The target is a phosphopantetheine-binding protein from Alteromonadaceae, or possibly one domain of it.

Target sequence: MERQKTFERLVQALGDAMNLPDVEISENTKLVDDLEADSVDFATILMELEEVFEIEIPDNTGEKISDATLGQITDFILKLKHEA

Starting nanobody, numbered sequentially along the chain: QVQLQESGGGLVQAGGSLRLSCAASGSISGYLETGWYRQAPGKEREFVAGITKFGMIFYADSVKGRFTISRDNDTVYLQMNSLKPEDTAVYYCAATEPVRGSLRDFYYYWGQGTQVTVSS

Here is the predicted structure of the unmutated complex.
Amino acid sequence: MERQKTFERLVQALGDAMNLPDVEISENTKLVDDLEADSVDFATILMELEEVFEIEIPDNTGEKISDATLGQITDFILKLKHEA
Amino acid sequence: QVQLQESGGGLVQAGGSLRLSCAASGSISGYLETGWYRQAPGKEREFVAGITKFGMIFYADSVKGRFTISRDNDTVYLQMNSLKPEDTAVYYCAATEPVRGSLRDFYYYWGQGTQVTVSS
Repeated sequence: MERQKTFERLVQALGDAMNLPDVEISENTKLVDDLEADSVDFATILMELEEVFEIEIPDNTGEKISDATLGQITDFILKLKHEA
Repeated sequence: QVQLQESGGGLVQAGGSLRLSCAASGSISGYLETGWYRQAPGKEREFVAGITKFGMIFYADSVKGRFTISRDNDTVYLQMNSLKPEDTAVYYCAATEPVRGSLRDFYYYWGQGTQVTVSS
């Protein structure tokens, strides 16, 4: 339930920040490769996630998750929430 | 609003190098993106390189492998190597932040620009 809720909120944030392509969005979807997010889109999404999930995303995190799937980003968010 | 001032522009021969600096009046680490744009005569201003708040670095295809962006707390740098006449332009430092209440609208804060001229 927490993980599914977190994933759903991630997808909502994506839709609020950018135009999503007309394709099925799943945990296996890659943010950059499949959704074609540019630098500002990606940074905006991460900033929205900080606000929505009340977490602090470390500097240089973008290099670690630039190839990540939405499922991996969801897991990353959960890790940060539980470490806070 | 942050104030940005570029330096390091000038005249250089093709194949040469220049290093641009952008001094900010305050910390730039909180801005969504800081970086560089350029505008050649008769052309639209175009993105060159940027560093996001979270350390993501992006380059325009035309400069990949030749330019390197970096930053400190209040300074952004652009190392330009293997310069070509096509790189001739006014280079602008920029800082970007979102419009409050929007995920798609952004404020851009610009420096005054510094001229880079690459002679053949």

Every structure and every effect on binding described here comes from computation, not from experiment.

Given E33L in the binder's CDR1, the model expects diminished binding. Leucine replaces a negative charge with a hydrophobic branch, but neither design settles into a reliable pose, so contacts cannot explain the loss. The starting design remains the reference, the best design so far, on which each step builds.

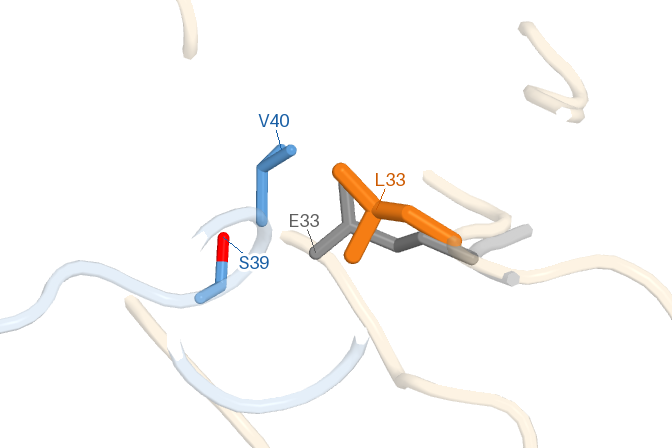
E33L near target S39 and V40, with the old side chain in gray, the new one in orange and target residues in blue. The close-ups each come from a single predicted structure, whose polar contacts are dashed; the text counts only contacts that most of the models share.

If we introduce E33K instead, the prediction is looser binding. Lysine reverses the charge, again without yielding a dependable pose. Since both replacements fare worse, the glutamate itself may be useful, and it stays.

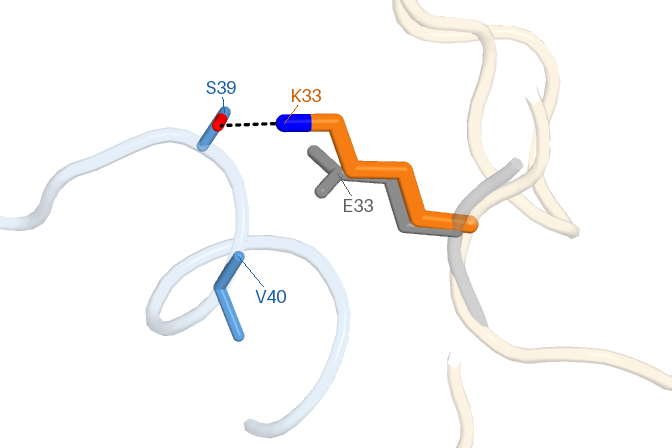
E33K beside target S39 and V40.

For Y107E in CDR3, the predicted change in binding is an increase. The glutamate makes no lasting contact with the target, so its effect is presumably indirect, perhaps through the shape of the loop. This design becomes the reference and has a pose we can read. In it, binder E33 hydrogen-bonds to target S39 and lies against V40, which suggests why leucine and lysine are poor substitutes.

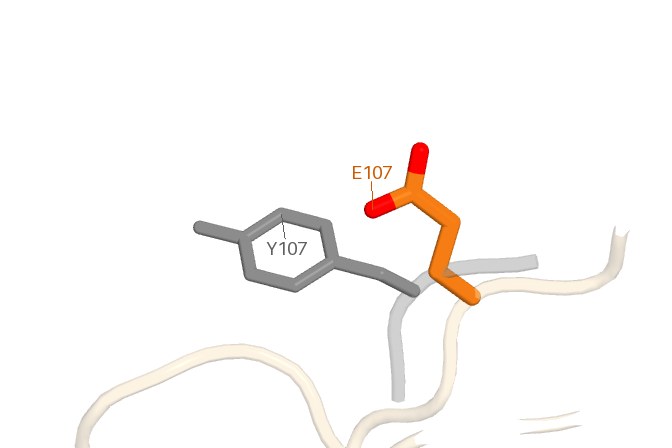
Y107E, with no target residue close enough to be drawn.

Here L32V, F54H, F58S and L103I are examined together. Predicted binding is greatly diminished. In the reference, binder L32 rests on target V40, A43 and M47, while F54 in CDR2 lies among target L46, M47, E50 and I57. Binder F58 covers target V32, S39 and F42, and L103 meets target D16 and T44. The variant has no reliable pose and is discarded. Making two aromatic side chains smaller and more polar plausibly costs packing, but no single substitution can be blamed.

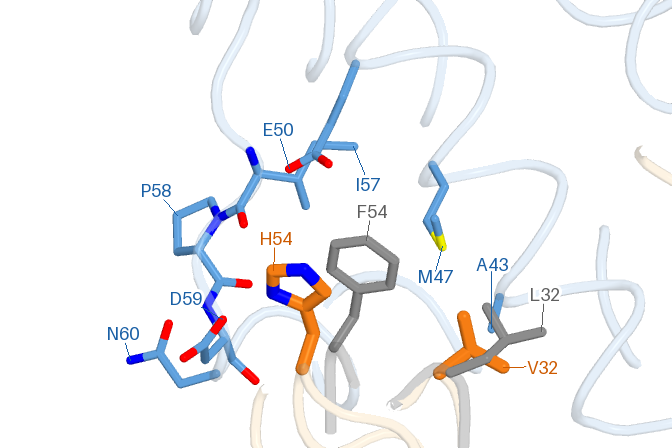
F54H and L32V, laid onto the earlier pose, near target A43, M47, E50 and I57.

The modelled outcome of F54Y, F58Y, L103Y and R104Y for engagement of the target is a large loss. The pose becomes uncertain, and the reference stands. Binder R104 normally hydrogen-bonds to the backbone of target G15, D16 and M18, and also to N19. Arginine can donate several hydrogen bonds at once, which tyrosine cannot, although the other three substitutions may share responsibility.

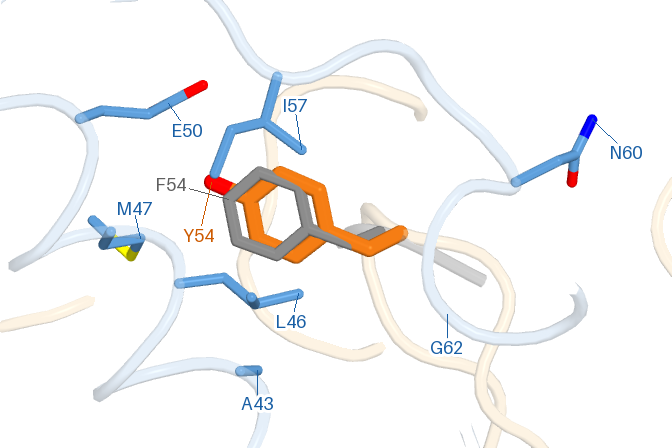
F54Y among target A43, L46, M47, E50 and I57.

Given L32V alone, the model expects weaker binding. Valine is one carbon shorter than leucine and may, in this setting, fit less well against target V40, A43 and M47. No trustworthy pose is available to check this, and the reference keeps leucine.

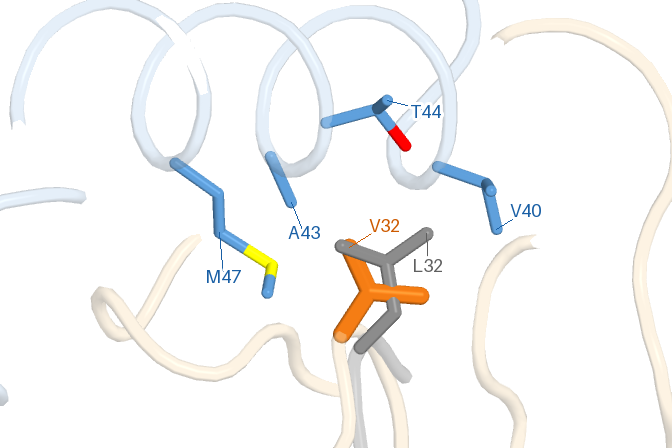
L32V facing target V40, A43, T44 and M47.

If we introduce L32F, E33M, G55D and R104K, the prediction is much looser binding. Methionine gives up binder E33's hydrogen bond to target S39, and lysine keeps R104's charge without its forked hydrogen-bonding group. Aspartate puts a negative charge where binder G55 grazes target D59, inviting repulsion, while phenylalanine adds bulk at position 32. Any of these could account for the loss of a defined pose, and none is kept.

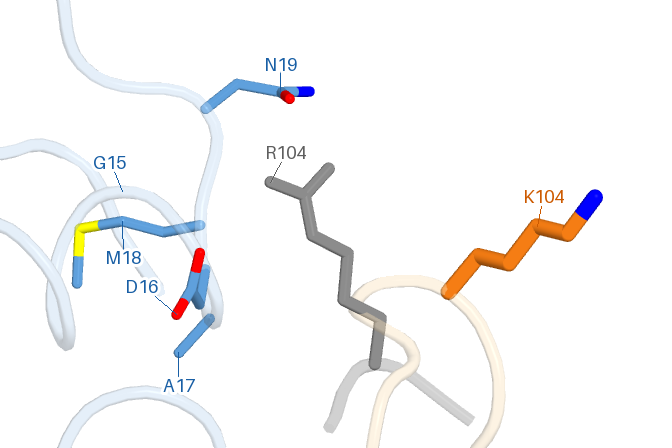
R104K, laid onto the earlier pose, beside target G15, D16, M18 and N19.

For L32H, T52I, F54Y and F58W, the predicted change in binding is a decrease. Histidine brings polarity to a hydrophobic contact, isoleucine enlarges the binder side chain resting on target A43, and both aromatic residues grow. With no dependable pose, these effects cannot be separated. The reference is unchanged.

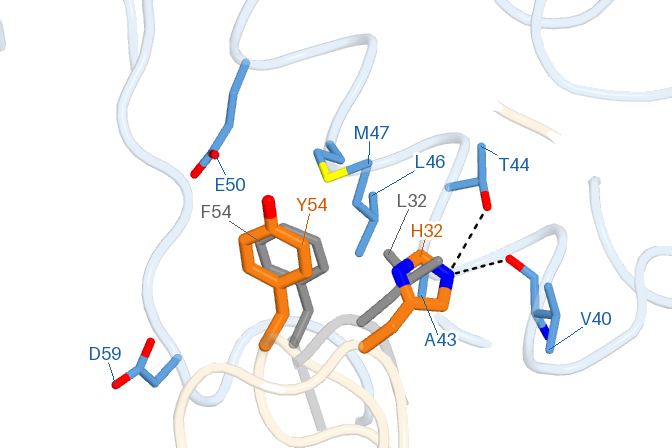
F54Y and L32H near target V40, A43, L46, M47 and E50.

Here M56Y in CDR2 is examined. Predicted binding is essentially unaffected. Methionine lies against target F42, L46, G62 and I65, whereas tyrosine keeps F42 and G62 and trades the others for S66. Elsewhere, binder F54 gains a backbone hydrogen bond to target N60, binder F58 reaches target D38, and binder T96 leaves target V40. Gains and losses appear to cancel, and methionine stays.

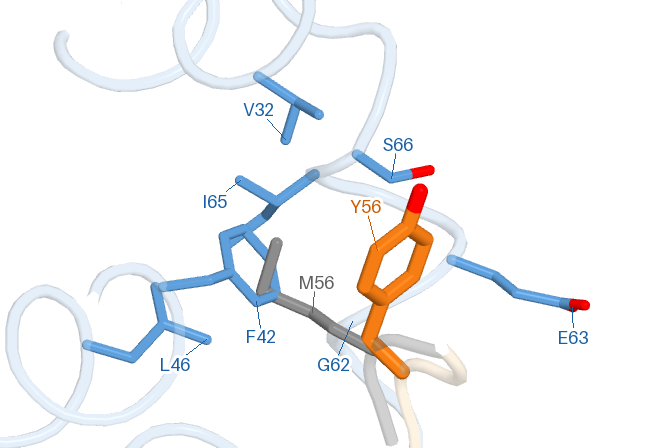
M56Y among target F42, L46, G62, I65 and S66.

The modelled outcome of G55F for engagement of the target is a loss. Glycine only brushes target D59 and G62, and a large ring may be hard to accommodate with the surrounding loop as it stands. The variant's pose is too uncertain to tell, and it is set aside.

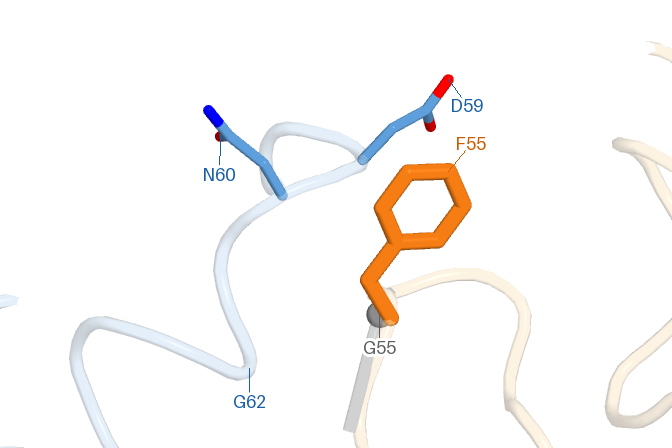
G55F near target D59, N60 and G62.

Given T52N, M56Y, F58M and P98S, the model expects improved binding. Binder N52 keeps threonine's contact with target A43 and adds packing and a hydrogen bond to the backbone of S39, a job well suited to an amide. Binder Y56 spans target S39, F42, G62 and S66, while M58 leaves phenylalanine's former partners for target D38. Neither proline nor serine at binder position 98 holds a steady contact. Since M56Y alone is neutral, the gain probably needs at least one of its companions. All four enter the reference.

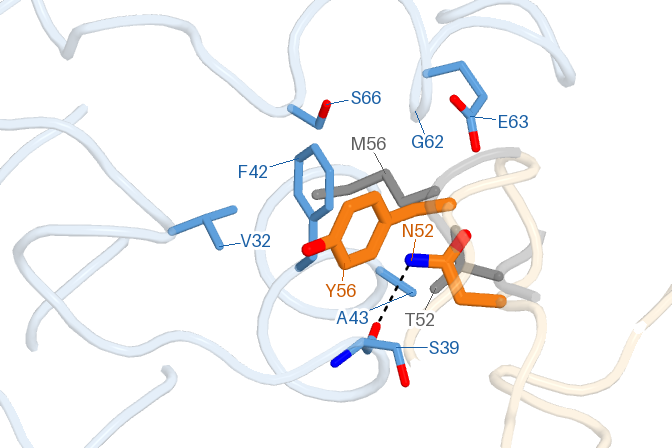
M56Y and T52N near target S39, F42, A43, G62 and S66.

If we introduce E33L, K53R, Y56L and M58F, the prediction is much looser binding, with no reliable pose. The leucines remove a hydrogen bond to target S39 and the ring lying on target F42. Arginine replaces a lysine at the fringe of the interface, and phenylalanine returns to position 58. E33L is also unfavorable alone, making it a reasonable suspect, though not necessarily the only one. The set is dropped.

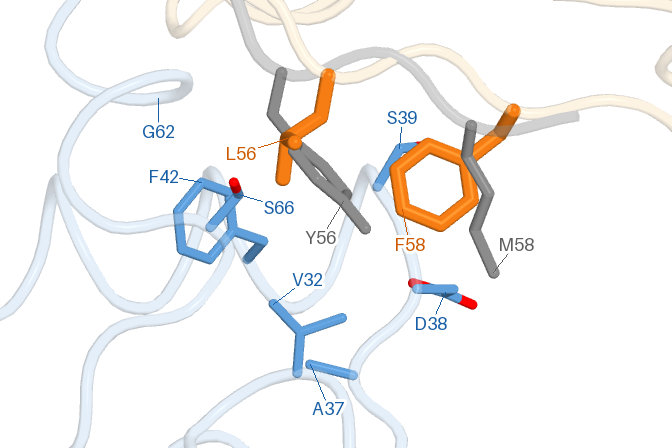
Y56L and M58F near target V32, D38, S39 and F42.

For K53A, F54G, R104H and F106H, the predicted change in binding is a large decrease. Glycine removes the entire ring resting on target A43, L46, M47, E50 and I57, and histidine at 104 is probably too short to reproduce arginine's hydrogen bonds. Binder K53 makes only glancing contacts, while F106 lies on target V40. Disturbing CDR2 and CDR3 together may explain why the pose is lost. The reference stands.

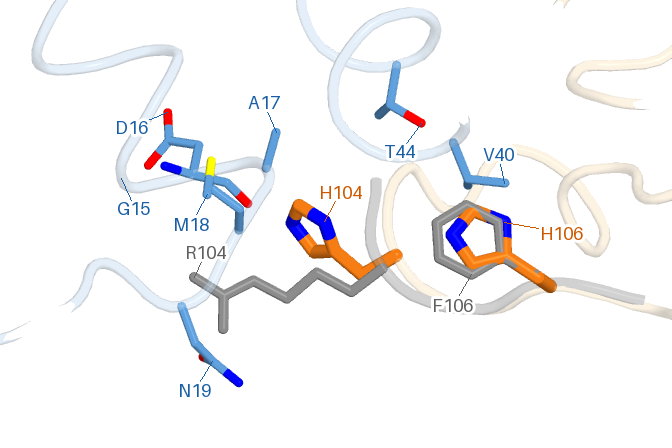
R104H and F106H, laid onto the earlier pose, near target G15, D16, M18, N19, V40 and T44.

Here L32V is examined on the current reference. Predicted binding is enhanced. Leucine touches target A43 and M47, whereas valine touches V40 and M47. Binder K53, R104 and F106 also gain packing against target M47, A17 and T44, respectively. The same substitution was unfavorable before the four changes at positions 52, 56, 58 and 98, so the shorter side chain seems to let this version of the binder settle closer. Valine joins the reference.

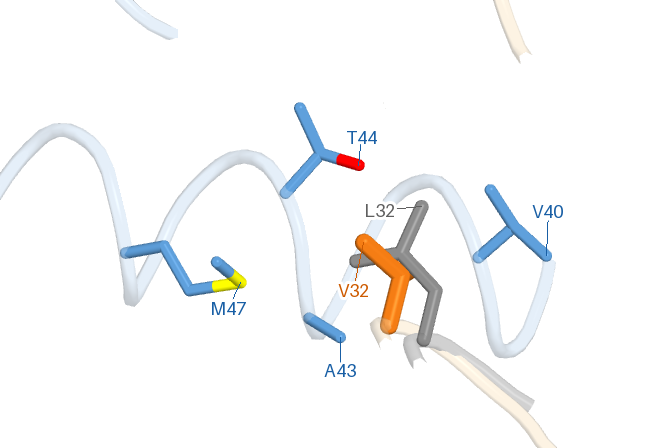
L32V beside target V40, A43, T44 and M47.

The modelled outcome of Y56R for engagement of the target is a large loss. Tyrosine covers target V32, S39, F42, G62 and S66, while arginine leaves no well-defined pose. Methionine and tyrosine both serve here, suggesting that the patch around target F42 accepts a large neutral side chain more readily than a positive charge. Tyrosine is retained.

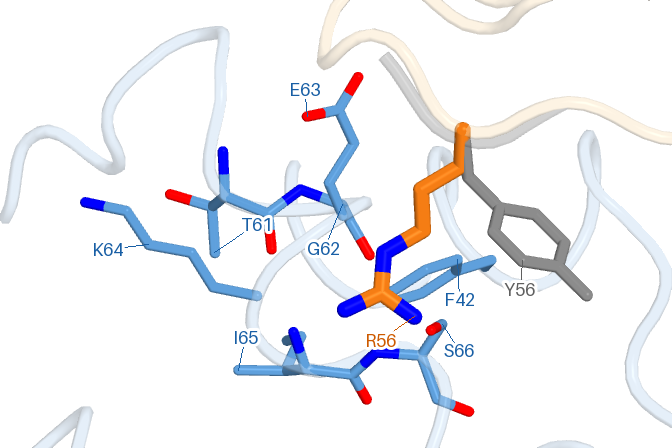
Y56R, laid onto the earlier pose, near target F42, G62, I65 and S66.

Given F106H alone, the model expects greatly diminished binding. Phenylalanine rests on target V40 and T44, but histidine keeps only V40, which binder T96 now also touches. In this setting the smaller, polar ring seems to give up packing without earning a hydrogen bond in return. The reference keeps phenylalanine.

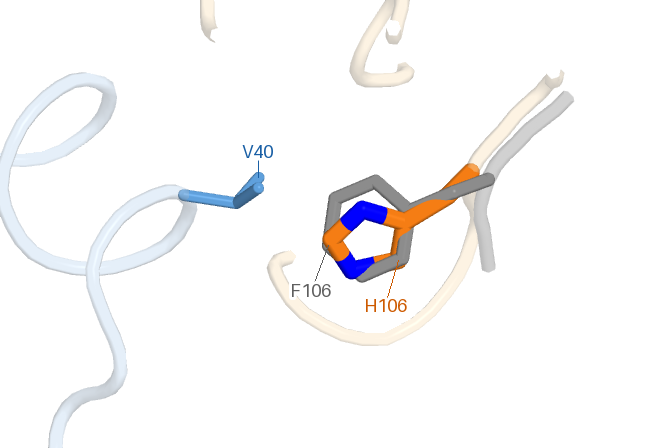
F106H beside target V40, with the old binder laid onto the new pose.

If we introduce F54Y, G55F, T96I and F106H, the prediction is tighter binding. Binder Y54 preserves the hydrophobic contacts of phenylalanine and adds hydrogen bonds to target E50 and the backbone of M47, as its hydroxyl permits. Binder F55 lies against target D59, and I96 grazes target V40. Binder H106 now hydrogen-bonds to target T44 while still touching V40, although R104 loses its packing on target M18. G55F and F106H are each unfavorable alone in earlier steps, so their value appears to depend on their surroundings. No one substitution can be credited, and all four enter the reference.

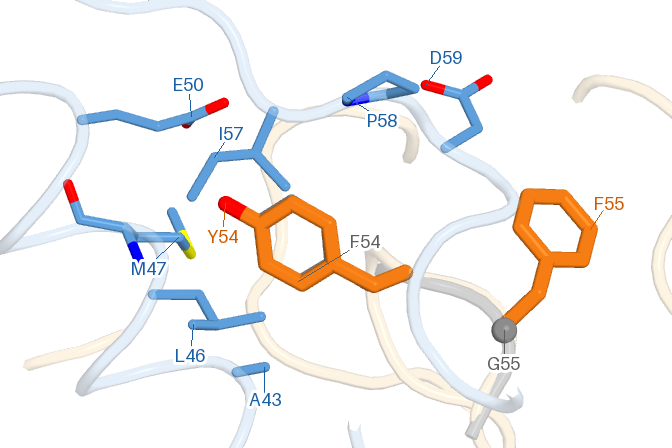
F54Y and G55F near target L46, M47, E50, I57 and D59.

For F55L, Y56H, S98G and L103M, the predicted change in binding is a large decrease. The first two shrink the binder side chains lying on target D59 and F42. Glycine may loosen CDR3 where serine skims target T44, and methionine replaces a leucine seated among target D16, A17, T44 and E48. The variant has no dependable pose to show which matters most, and it is discarded.

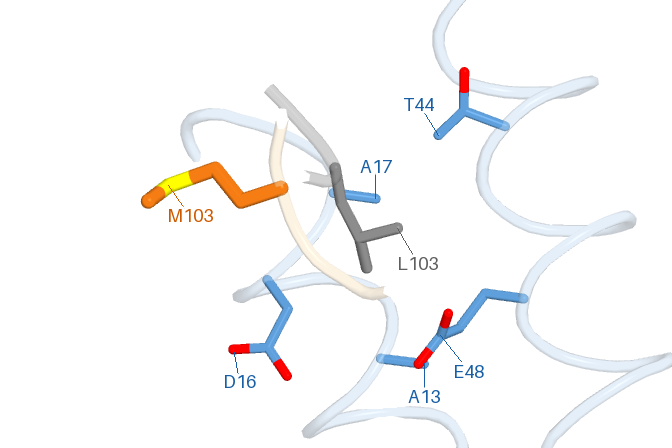
L103M among target A13, D16, A17, T44 and E48.

The best design overall is therefore the standing reference, which carries L32V, T52N, F54Y, G55F, M56Y, F58M, T96I, P98S, F106H and Y107E. It is predicted to bind far better than the starting nanobody, with moderate confidence in the modelled interface.

Final sequence: QVQLQESGGGLVQAGGSLRLSCAASGSISGYVETGWYRQAPGKEREFVAGINKYFYIMYADSVKGRFTISRDNDTVYLQMNSLKPEDTAVYYCAAIESVRGSLRDHEYYWGQGTQVTVSS

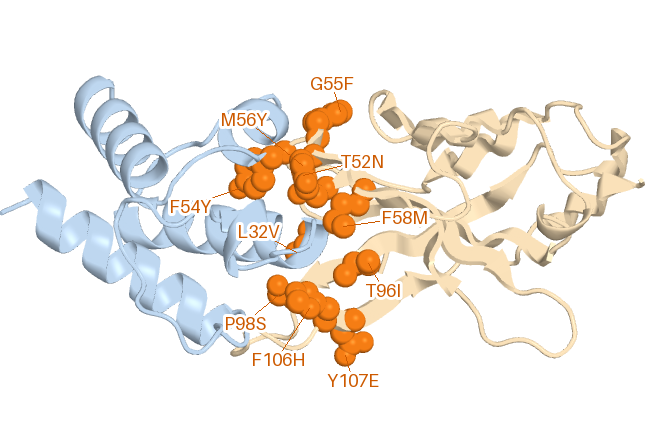
The whole final complex, with the target in pale blue, the binder in pale orange and side chains that differ from the start as orange spheres.

The predictions favor a binder that covers the target helix running from S39 to E50 with nonpolar surface and places hydrogen bonds around it. CDR2 carries much of this interface. Binder position 54 suits an aromatic ring against target A43, L46, M47 and I57, with tyrosine also reaching E50. Position 56 suits a large neutral side chain over target F42. They are supported by asparagine at 52 bonding to the target S39 backbone, phenylalanine at 55 on target D59, and methionine at 58 on target D38 and S39.

In CDR1, the favored residues are a compact hydrophobic side chain at 32, against target V40 and M47, and glutamate at 33, bonding to target S39. In CDR3, they are leucine at 103 between target A17 and T44, arginine at 104 for the target backbone at G15, D16 and M18, and a ring at 106 over target V40. Glutamate at 107 helps without a steady contact.

The predictions discourage replacing binder E33 or putting arginine at 56. Designs that lose R104 or the ring at 54 also fare poorly, though always with other substitutions present. At binder positions 32, 55 and 106, the preferred side chain appears to change with the rest of the interface, so a substitution disfavored in one design is worth testing again in another.